# Side-chain replacements at an antibody interface with ClpS

The starting design was an antibody Fv directed against the bacterial ATP-dependent Clp protease adapter protein ClpS. Residues are numbered sequentially along each chain, not by an antibody scheme.

Target sequence: MSEVASQKQSATRTRKKSKTGEPSLYKVILLNDDYTTFDFVVSVLTGIFGKSVPEAVTITADVHHKGSGICGVFTRDIAETKVDMVTQSSKKAGFPLRCTIEKA

Starting design: VH: EVQLVQSGAEVKKPGSSVKVSCKASGYTFSSYSISWVRQAPGQGLEWMGVIFLKYGKTNYAQKFQGRVTITADESTSTAYMELSSLRSEDTAVYYCARVLSLGFGALDYWGQGTLVTVSS VL: NFMLTQPHSVSESPGKTVTISCTRSSGNILINMVQWYQQRPGSAPTTVIYENDKRLSGVPDRFSGSIDSSSNSASLTISGLKTEDEADYYCQSQETGKTDLVFGGGTKLTVL

Here is the predicted structure of the unmutated complex.
Amino acid sequence: MSEVASQKQSATRTRKKSKTGEPSLYKVILLNDDYTTFDFVVSVLTGIFGKSVPEAVTITADVHHKGSGICGVFTRDIAETKVDMVTQSSKKAGFPLRCTIEKA
Amino acid sequence: EVQLVQSGAEVKKPGSSVKVSCKASGYTFSSYSISWVRQAPGQGLEWMGVIFLKYGKTNYAQKFQGRVTITADESTSTAYMELSSLRSEDTAVYYCARVLSLGFGALDYWGQGTLVTVSS
Amino acid sequence: NFMLTQPHSVSESPGKTVTISCTRSSGNILINMVQWYQQRPGSAPTTVIYENDKRLSGVPDRFSGSIDSSSNSASLTISGLKTEDEADYYCQSQETGKTDLVFGGGTKLTVL
Repeated sequence: MSEVASQKQSATRTRKKSKTGEPSLYKVILLNDDYTTFDFVVSVLTGIFGKSVPEAVTITADVHHKGSGICGVFTRDIAETKVDMVTQSSKKAGFPLRCTIEKA
Repeated sequence: EVQLVQSGAEVKKPGSSVKVSCKASGYTFSSYSISWVRQAPGQGLEWMGVIFLKYGKTNYAQKFQGRVTITADESTSTAYMELSSLRSEDTAVYYCARVLSLGFGALDYWGQGTLVTVSS
Repeated sequence: NFMLTQPHSVSESPGKTVTISCTRSSGNILINMVQWYQQRPGSAPTTVIYENDKRLSGVPDRFSGSIDSSSNSASLTISGLKTEDEADYYCQSQETGKTDLVFGGGTKLTVL
């Protein structure tokens, strides 16, 4: 068990969390903008994140009422790909919908 | 308290234009969108368009595209709807309404209405 | 590019319960939430229900909203009917993928 990835600025070895074979996980988070329509956000959640319609409706309500909502948890490469897909889909539809990632 | 106060009734001739005002108070004007809805005598509600103040954009119902212009003056907290090339079927009460949430399309507070009569 | 269909009129006695339906012709009622507005004679509309089932502040709890995804419809239910509930009622939703609003044709509620 050799390792744990330390994040962070420190050159210390006290917080290795990732190790070989277990990549860090990231939340993909949608942000509210008060312009993007409810049904477009639902379509992003079903089409890009594979959510069921009821689950997508729940997450979309969280985005609009709470300011953000978690779309899923993925490895970094997949999370970045999901963010790019949302950005591209939103741009094509004319919406300013944004999402970010953060370490889980 | 949120209030939307509209300009007074108008009588117009066919072919002319009308501009109805909607003065808002009791909230941060630029944070909410304003929709315009009309109602012909004895008829239902008909959406005309919306101004998205936060994003500086408008969207008009296809039926009114080319005849309606919705604007706002943030310094006076006033929205305006102008309808051109008036016909007798444009006789209606015109309402402004605040959009509670753009993503849900809900209207939460309504103006008192402005009767516009188009007659020769 | 869809329609919201309401019955033209409904009537019921004071103290009883009435339900007004609103059927969406295309798209999915779960995705585009439904609002309900009350318009008393000679008055501007007022908002009763938003986001399918939420009452606007000041609306009595005898007003409730619901949706039925299998029939693609929404309902406004008014229990304990009062004569002051006599009004026109409109449902409203958004077009799929757009910010356009669409109203139902309206339902005249008579309290007899």

Heavy-chain Phe52, Tyr55, Lys57 and Leu102 gathered around Tyr35 in a target loop, while heavy-chain Gly103 and Phe104 met the target's helical Phe38. The light chain engaged target Asp39 through CDR-L1 and CDR-L3, and target His65 through CDR-L2. All structures and outcomes here were computed rather than measured, and real binding may differ.

## Round 1. Light-chain L30E and T99N

Light-chain L30E and T99N left computed binding about the same and were not kept. In CDR-L1, Leu30 had grazed target Val53 and Val57, whereas Glu30 made no lasting contact. In CDR-L3, Asn99 brushed target Tyr35 and Thr37 as threonine had. Both positions appeared peripheral.

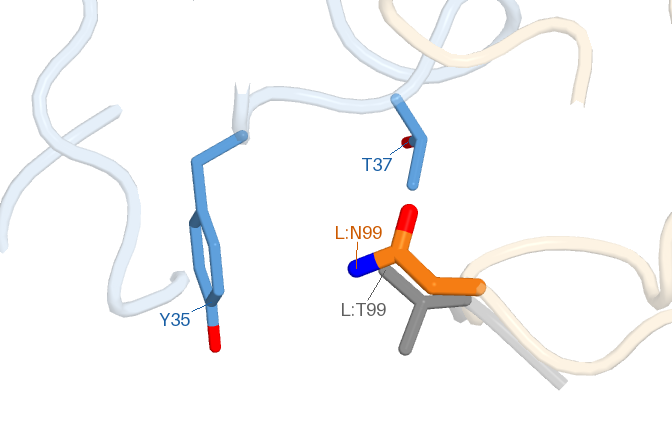
Light-chain T99N is shown with the old side chain in gray, the new one in orange, and target Tyr35 and Thr37 in blue. Here and below, any dashes link polar atoms that lie close in one sampled model; some don't hold up in repeat predictions, and the text doesn't count them.

## Round 2. Heavy-chain Y55H

The calculation neither favored nor disfavored heavy-chain Y55H, so tyrosine stayed in CDR-H2. Histidine preserved the hydrogen bond to the target's Asp33 backbone and the contact with Tyr35, but gave up packing against Asp33 and Pro96. A smaller aromatic ring apparently sufficed.

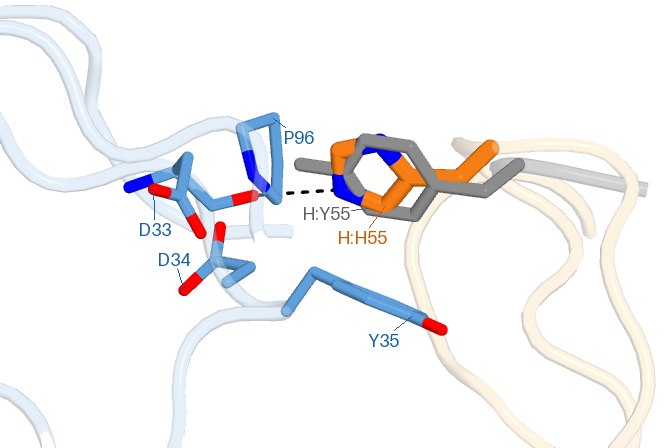
Heavy-chain Y55H is shown beside target Asp33, Asp34, Tyr35 and Pro96.

## Round 3. Light-chain G97I

Light-chain G97I brought a large predicted loss and was discarded. The backbone of Gly97 in CDR-L3 had hydrogen-bonded to target Asp39, and with isoleucine the model could not place the antibody reliably. A branched side chain may have crowded the site or prevented a backbone conformation available to glycine.

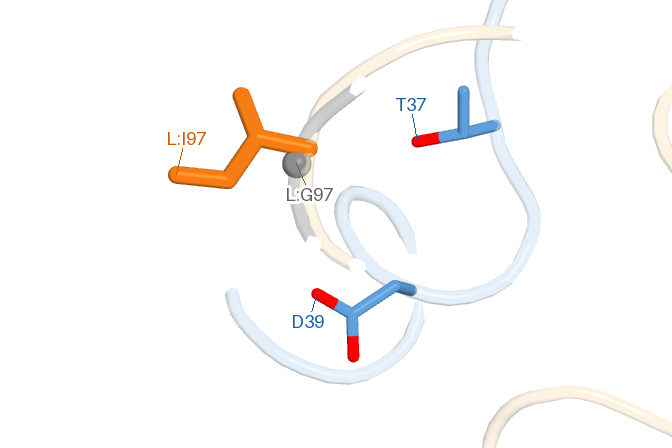
Light-chain G97I appears with target Thr37 and Asp39.

## Round 4. Heavy-chain Y55G and light-chain E51R

With heavy-chain Y55G and light-chain E51R, the design was less likely to bind, by the model, and neither was kept. No dependable arrangement of the complex emerged. Glycine removed the ring that had lain against the target loop, while arginine reversed the charge of a CDR-L2 residue hydrogen-bonded to target His65. Either could have been responsible.

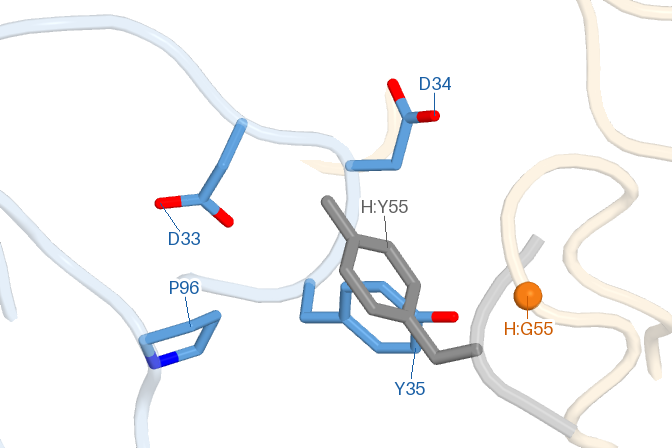
Heavy-chain Y55G is drawn with target Asp33, Asp34, Tyr35 and Pro96.

## Round 5. Light-chain T96Y

Computed binding held steady with light-chain T96Y, which was not retained. Like threonine, tyrosine at this CDR-L3 position only skimmed target Asp39, suggesting that the added ring found little surface to cover.

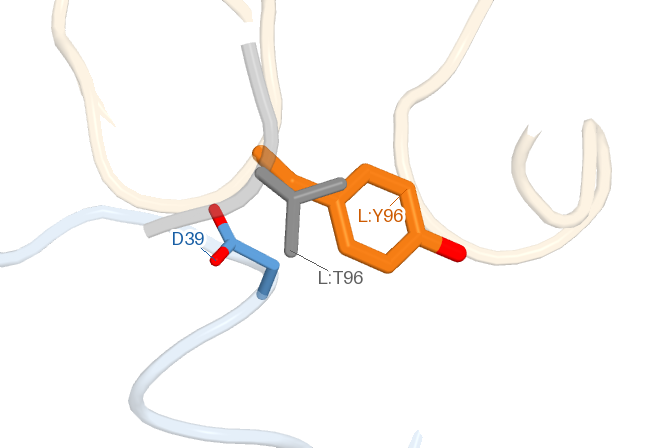
Light-chain T96Y is shown near target Asp39.

## Round 6. Heavy-chain S31N and F104T

Heavy-chain S31N and F104T gave no clear predicted gain or loss, leaving the start as the best design so far. Position 31 in CDR-H1 had no stable contact with either side chain. In CDR-H3, Phe104 had rested against target Phe38 and His64, while Thr104 kept only Phe38. A large aromatic residue therefore seemed dispensable there.

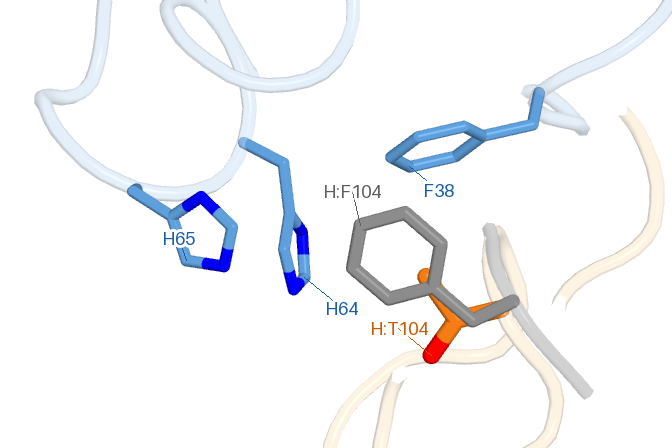
Heavy-chain F104T appears beside target Phe38, His64 and His65.

## Round 7. Heavy-chain Y55G

Heavy-chain Y55G alone was disfavored by the calculation and set aside. Without the ring that had covered target Asp33, Tyr35 and Pro96, the binding geometry was again uncertain. This replacement could account for the loss in round 4, although that did not show light-chain E51R to be harmless. Given the tolerance of histidine, position 55 probably needed a side chain able to lie against the loop.

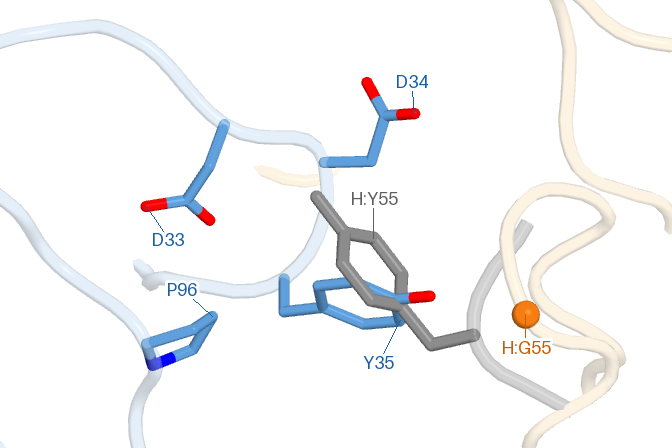
The heavy-chain Y55G site is shown with target Asp33, Asp34, Tyr35 and Pro96.

## Round 8. Light-chain I31A and T96P

Computed binding went down sharply with light-chain I31A and T96P, and both were dropped. Ile31 in CDR-L1 had leaned against target Asp39 and Val42, whereas Thr96 hardly reached Asp39. The variant could not be positioned with confidence. Alanine may have removed useful nonpolar surface, or proline may have distorted the backbone beside light-chain Gly97.

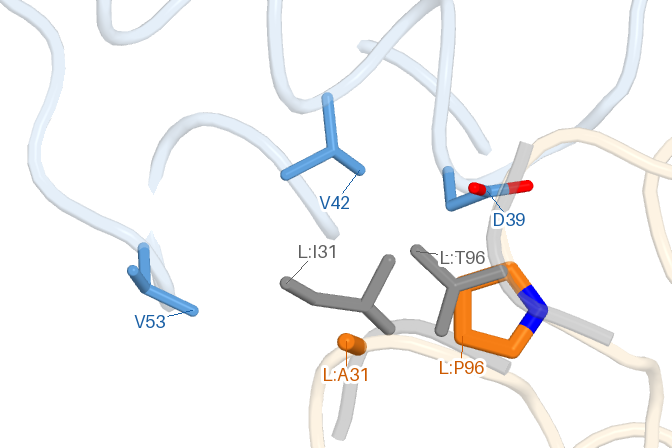
Light-chain I31A and T96P are drawn with target Asp39, Val42 and Val53.

## Round 9. Heavy-chain L102V and F104T

Heavy-chain L102V and F104T produced a predicted gain, and this became the best design so far. Val102 kept leucine's contact with target Tyr35 but not Asp34, and Thr104 again kept target Phe38 but not His64. Elsewhere, heavy-chain Lys54 formed a salt bridge with target Asp34, and light-chain Glu51 met target His64. Smaller CDR-H3 side chains may have let neighboring loops settle closer. F104T had been part of a neutral pair in round 6, but neither replacement was tested alone here, so the gain belonged to the combination.

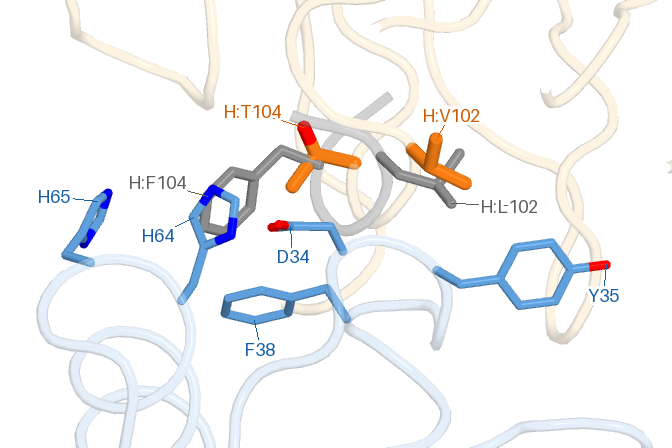
Heavy-chain L102V and F104T appear with target Asp34, Tyr35, Phe38, His64 and His65.

## Round 10. Light-chain M33P

Light-chain M33P was favored by the calculation and carried forward. Proline lay against target Phe38 as methionine had, while light-chain Glu51 lost its packing with target His64. The contacts did not explain the gain. Proline may have stiffened CDR-L1 while still offering a nonpolar face to the aromatic ring.

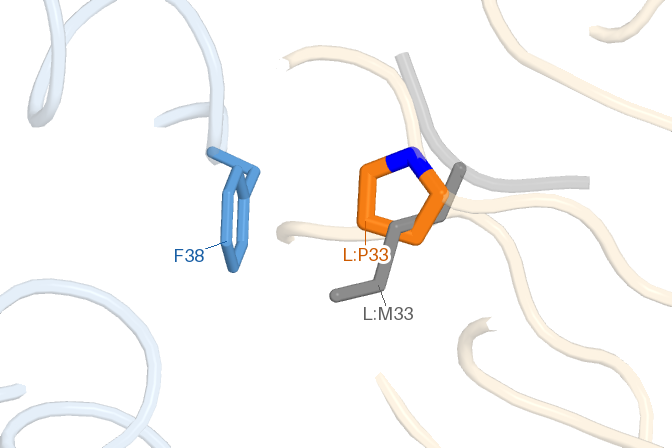
Light-chain M33P is shown beside target Phe38.

## Round 11. Heavy-chain V102L and light-chain L30Y

Heavy-chain V102L with light-chain L30Y lowered computed binding, and the pair was rejected. Leu102 touched target Asp34 and Tyr35, both of which Val102 by then also reached. Tyr30 made fuller contact with target Val53 and Val57 than leucine had, but light-chain Lys54 lost target His65. The result fitted a preference for valine at heavy-chain position 102 without isolating it, and showed that added contact need not help.

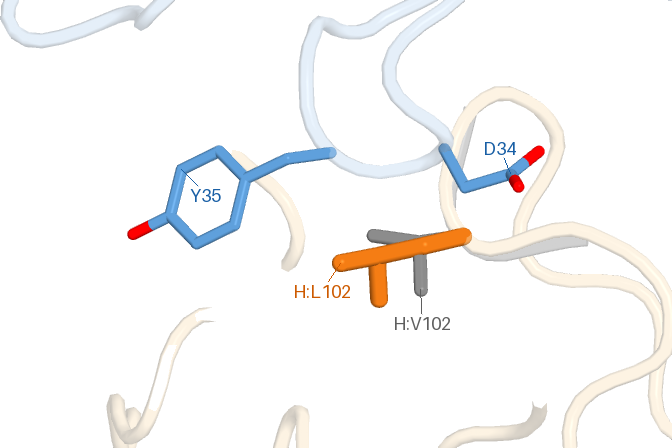
Heavy-chain V102L is drawn with target Asp34 and Tyr35.

## Round 12. Heavy-chain G103R and light-chain E51N

Heavy-chain G103R and light-chain E51N made the design far less likely to bind, by the model, and were not adopted. Arg103 kept glycine's backbone hydrogen bond with target Phe38 and added bonds to target Asn32 and the Asp33 backbone. However, heavy-chain Tyr55 lost its own bond to that backbone, and light-chain Asn51 and Lys54 no longer held target His65. Arginine may have displaced an existing partner, while the shorter, neutral asparagine may have failed to reach the histidine.

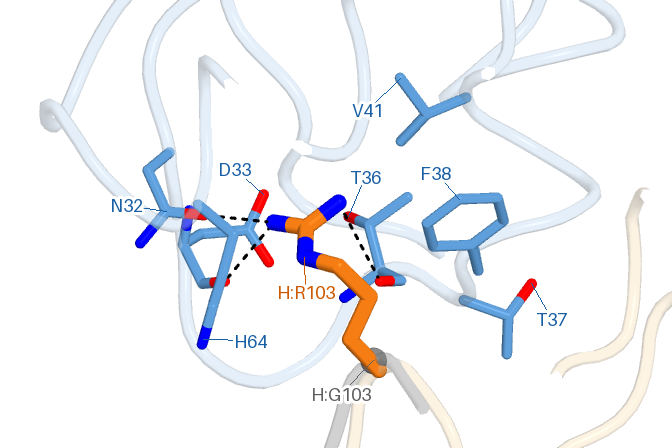
Heavy-chain G103R appears among target residues including Asn32, Asp33, Phe38 and His64.

## Round 13. Heavy-chain F52Y and Y55F

Computed binding went up with heavy-chain F52Y and Y55F, and both entered the best design so far. Position 52 stayed against target Tyr35. Phe55, lacking a hydroxyl, gave up the hydrogen bond to target Asp33 and exchanged contact with Pro96 for Asp34 while keeping Tyr35. Aromatic packing thus seemed more important than that bond, although the replacements' contributions could not be separated.

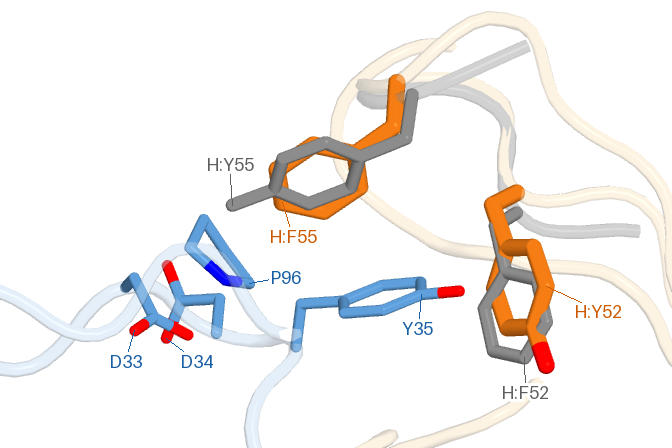
Heavy-chain F52Y and Y55F are shown with target Asp33, Asp34, Tyr35 and Pro96.

## Round 14. Heavy-chain Y52N and light-chain T99S

The calculation strongly disfavored heavy-chain Y52N with light-chain T99S, and neither was kept. Asn52 traded ring contact with target Tyr35 for a hydrogen bond to the Asp34 backbone. Ser99 still brushed target Thr37 but no longer Tyr35, and light-chain Ile31 lost a backbone bond with target Asp39. Removal of the aromatic ring was a plausible cause, though it was not tested alone.

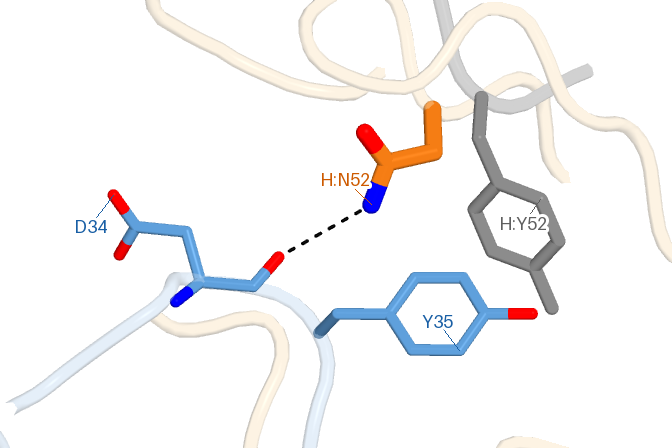
Heavy-chain Y52N is drawn beside target Asp34 and Tyr35.

## Round 15. Heavy-chain S101H and light-chain T96K

Heavy-chain S101H and light-chain T96K led to a predicted loss and were discarded. In CDR-H3, His101 retained serine's hydrogen bond to target His64 and added packing against His64 and Asp34. Lys96, like threonine, scarcely met target Asp39. Meanwhile, heavy-chain Phe55 lost target Asp34, heavy-chain Thr104 lost a regained contact with target His64, and light-chain Ile31 lost its backbone bond with target Asp39. The bulkier histidine may have shifted the interface, but a contribution from lysine could not be excluded.

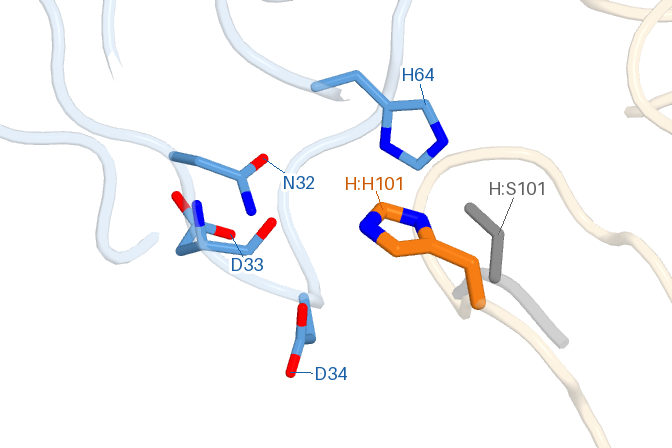
Heavy-chain S101H appears with target Asn32, Asp33, Asp34 and His64.

## The resulting design and the preferences of ClpS

The best design overall came from round 13 and was, by the model, far more likely to bind than the start. It carried heavy-chain F52Y, Y55F, L102V and F104T with light-chain M33P, and its interface was predicted with confidence.

Final design: VH: EVQLVQSGAEVKKPGSSVKVSCKASGYTFSSYSISWVRQAPGQGLEWMGVIYLKFGKTNYAQKFQGRVTITADESTSTAYMELSSLRSEDTAVYYCARVLSVGTGALDYWGQGTLVTVSS VL: NFMLTQPHSVSESPGKTVTISCTRSSGNILINPVQWYQQRPGSAPTTVIYENDKRLSGVPDRFSGSIDSSSNSASLTISGLKTEDEADYYCQSQETGKTDLVFGGGTKLTVL

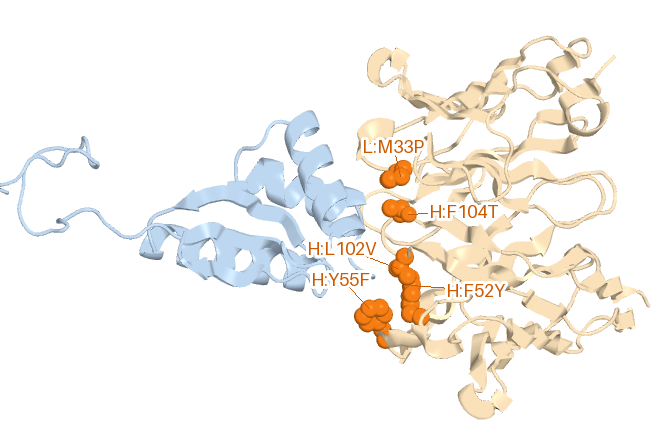
The final complex is shown with the target in pale blue, the antibody in pale orange, and side chains differing from the start as orange spheres.

Around target Tyr35, the predictions favored aromatic rings at heavy-chain positions 52 and 55, accompanied by a salt bridge from heavy-chain Lys54 to target Asp34. They also favored a compact CDR-H3, with Ser101 bonding to target His64, Val102 against target Tyr35, and Gly103 and Thr104 meeting target Phe38. In the favored light chain, Pro33 lay against target Phe38, Ile31, Asn32 and Gly97 surrounded target Asp39, and Glu51 hydrogen-bonded to target His64 and His65.

The clearest replacements to avoid in the calculations were glycine at heavy-chain position 55 and isoleucine at light-chain position 97. Paired replacements argued less directly against enlarging the small CDR-H3 residues, removing the ring at heavy-chain position 52, trimming light-chain Ile31, putting proline at light-chain position 96, or giving up light-chain Glu51. Overall, the predictions favored a close fit around target Tyr35, Phe38 and Asp39 over extra contacts made by larger side chains.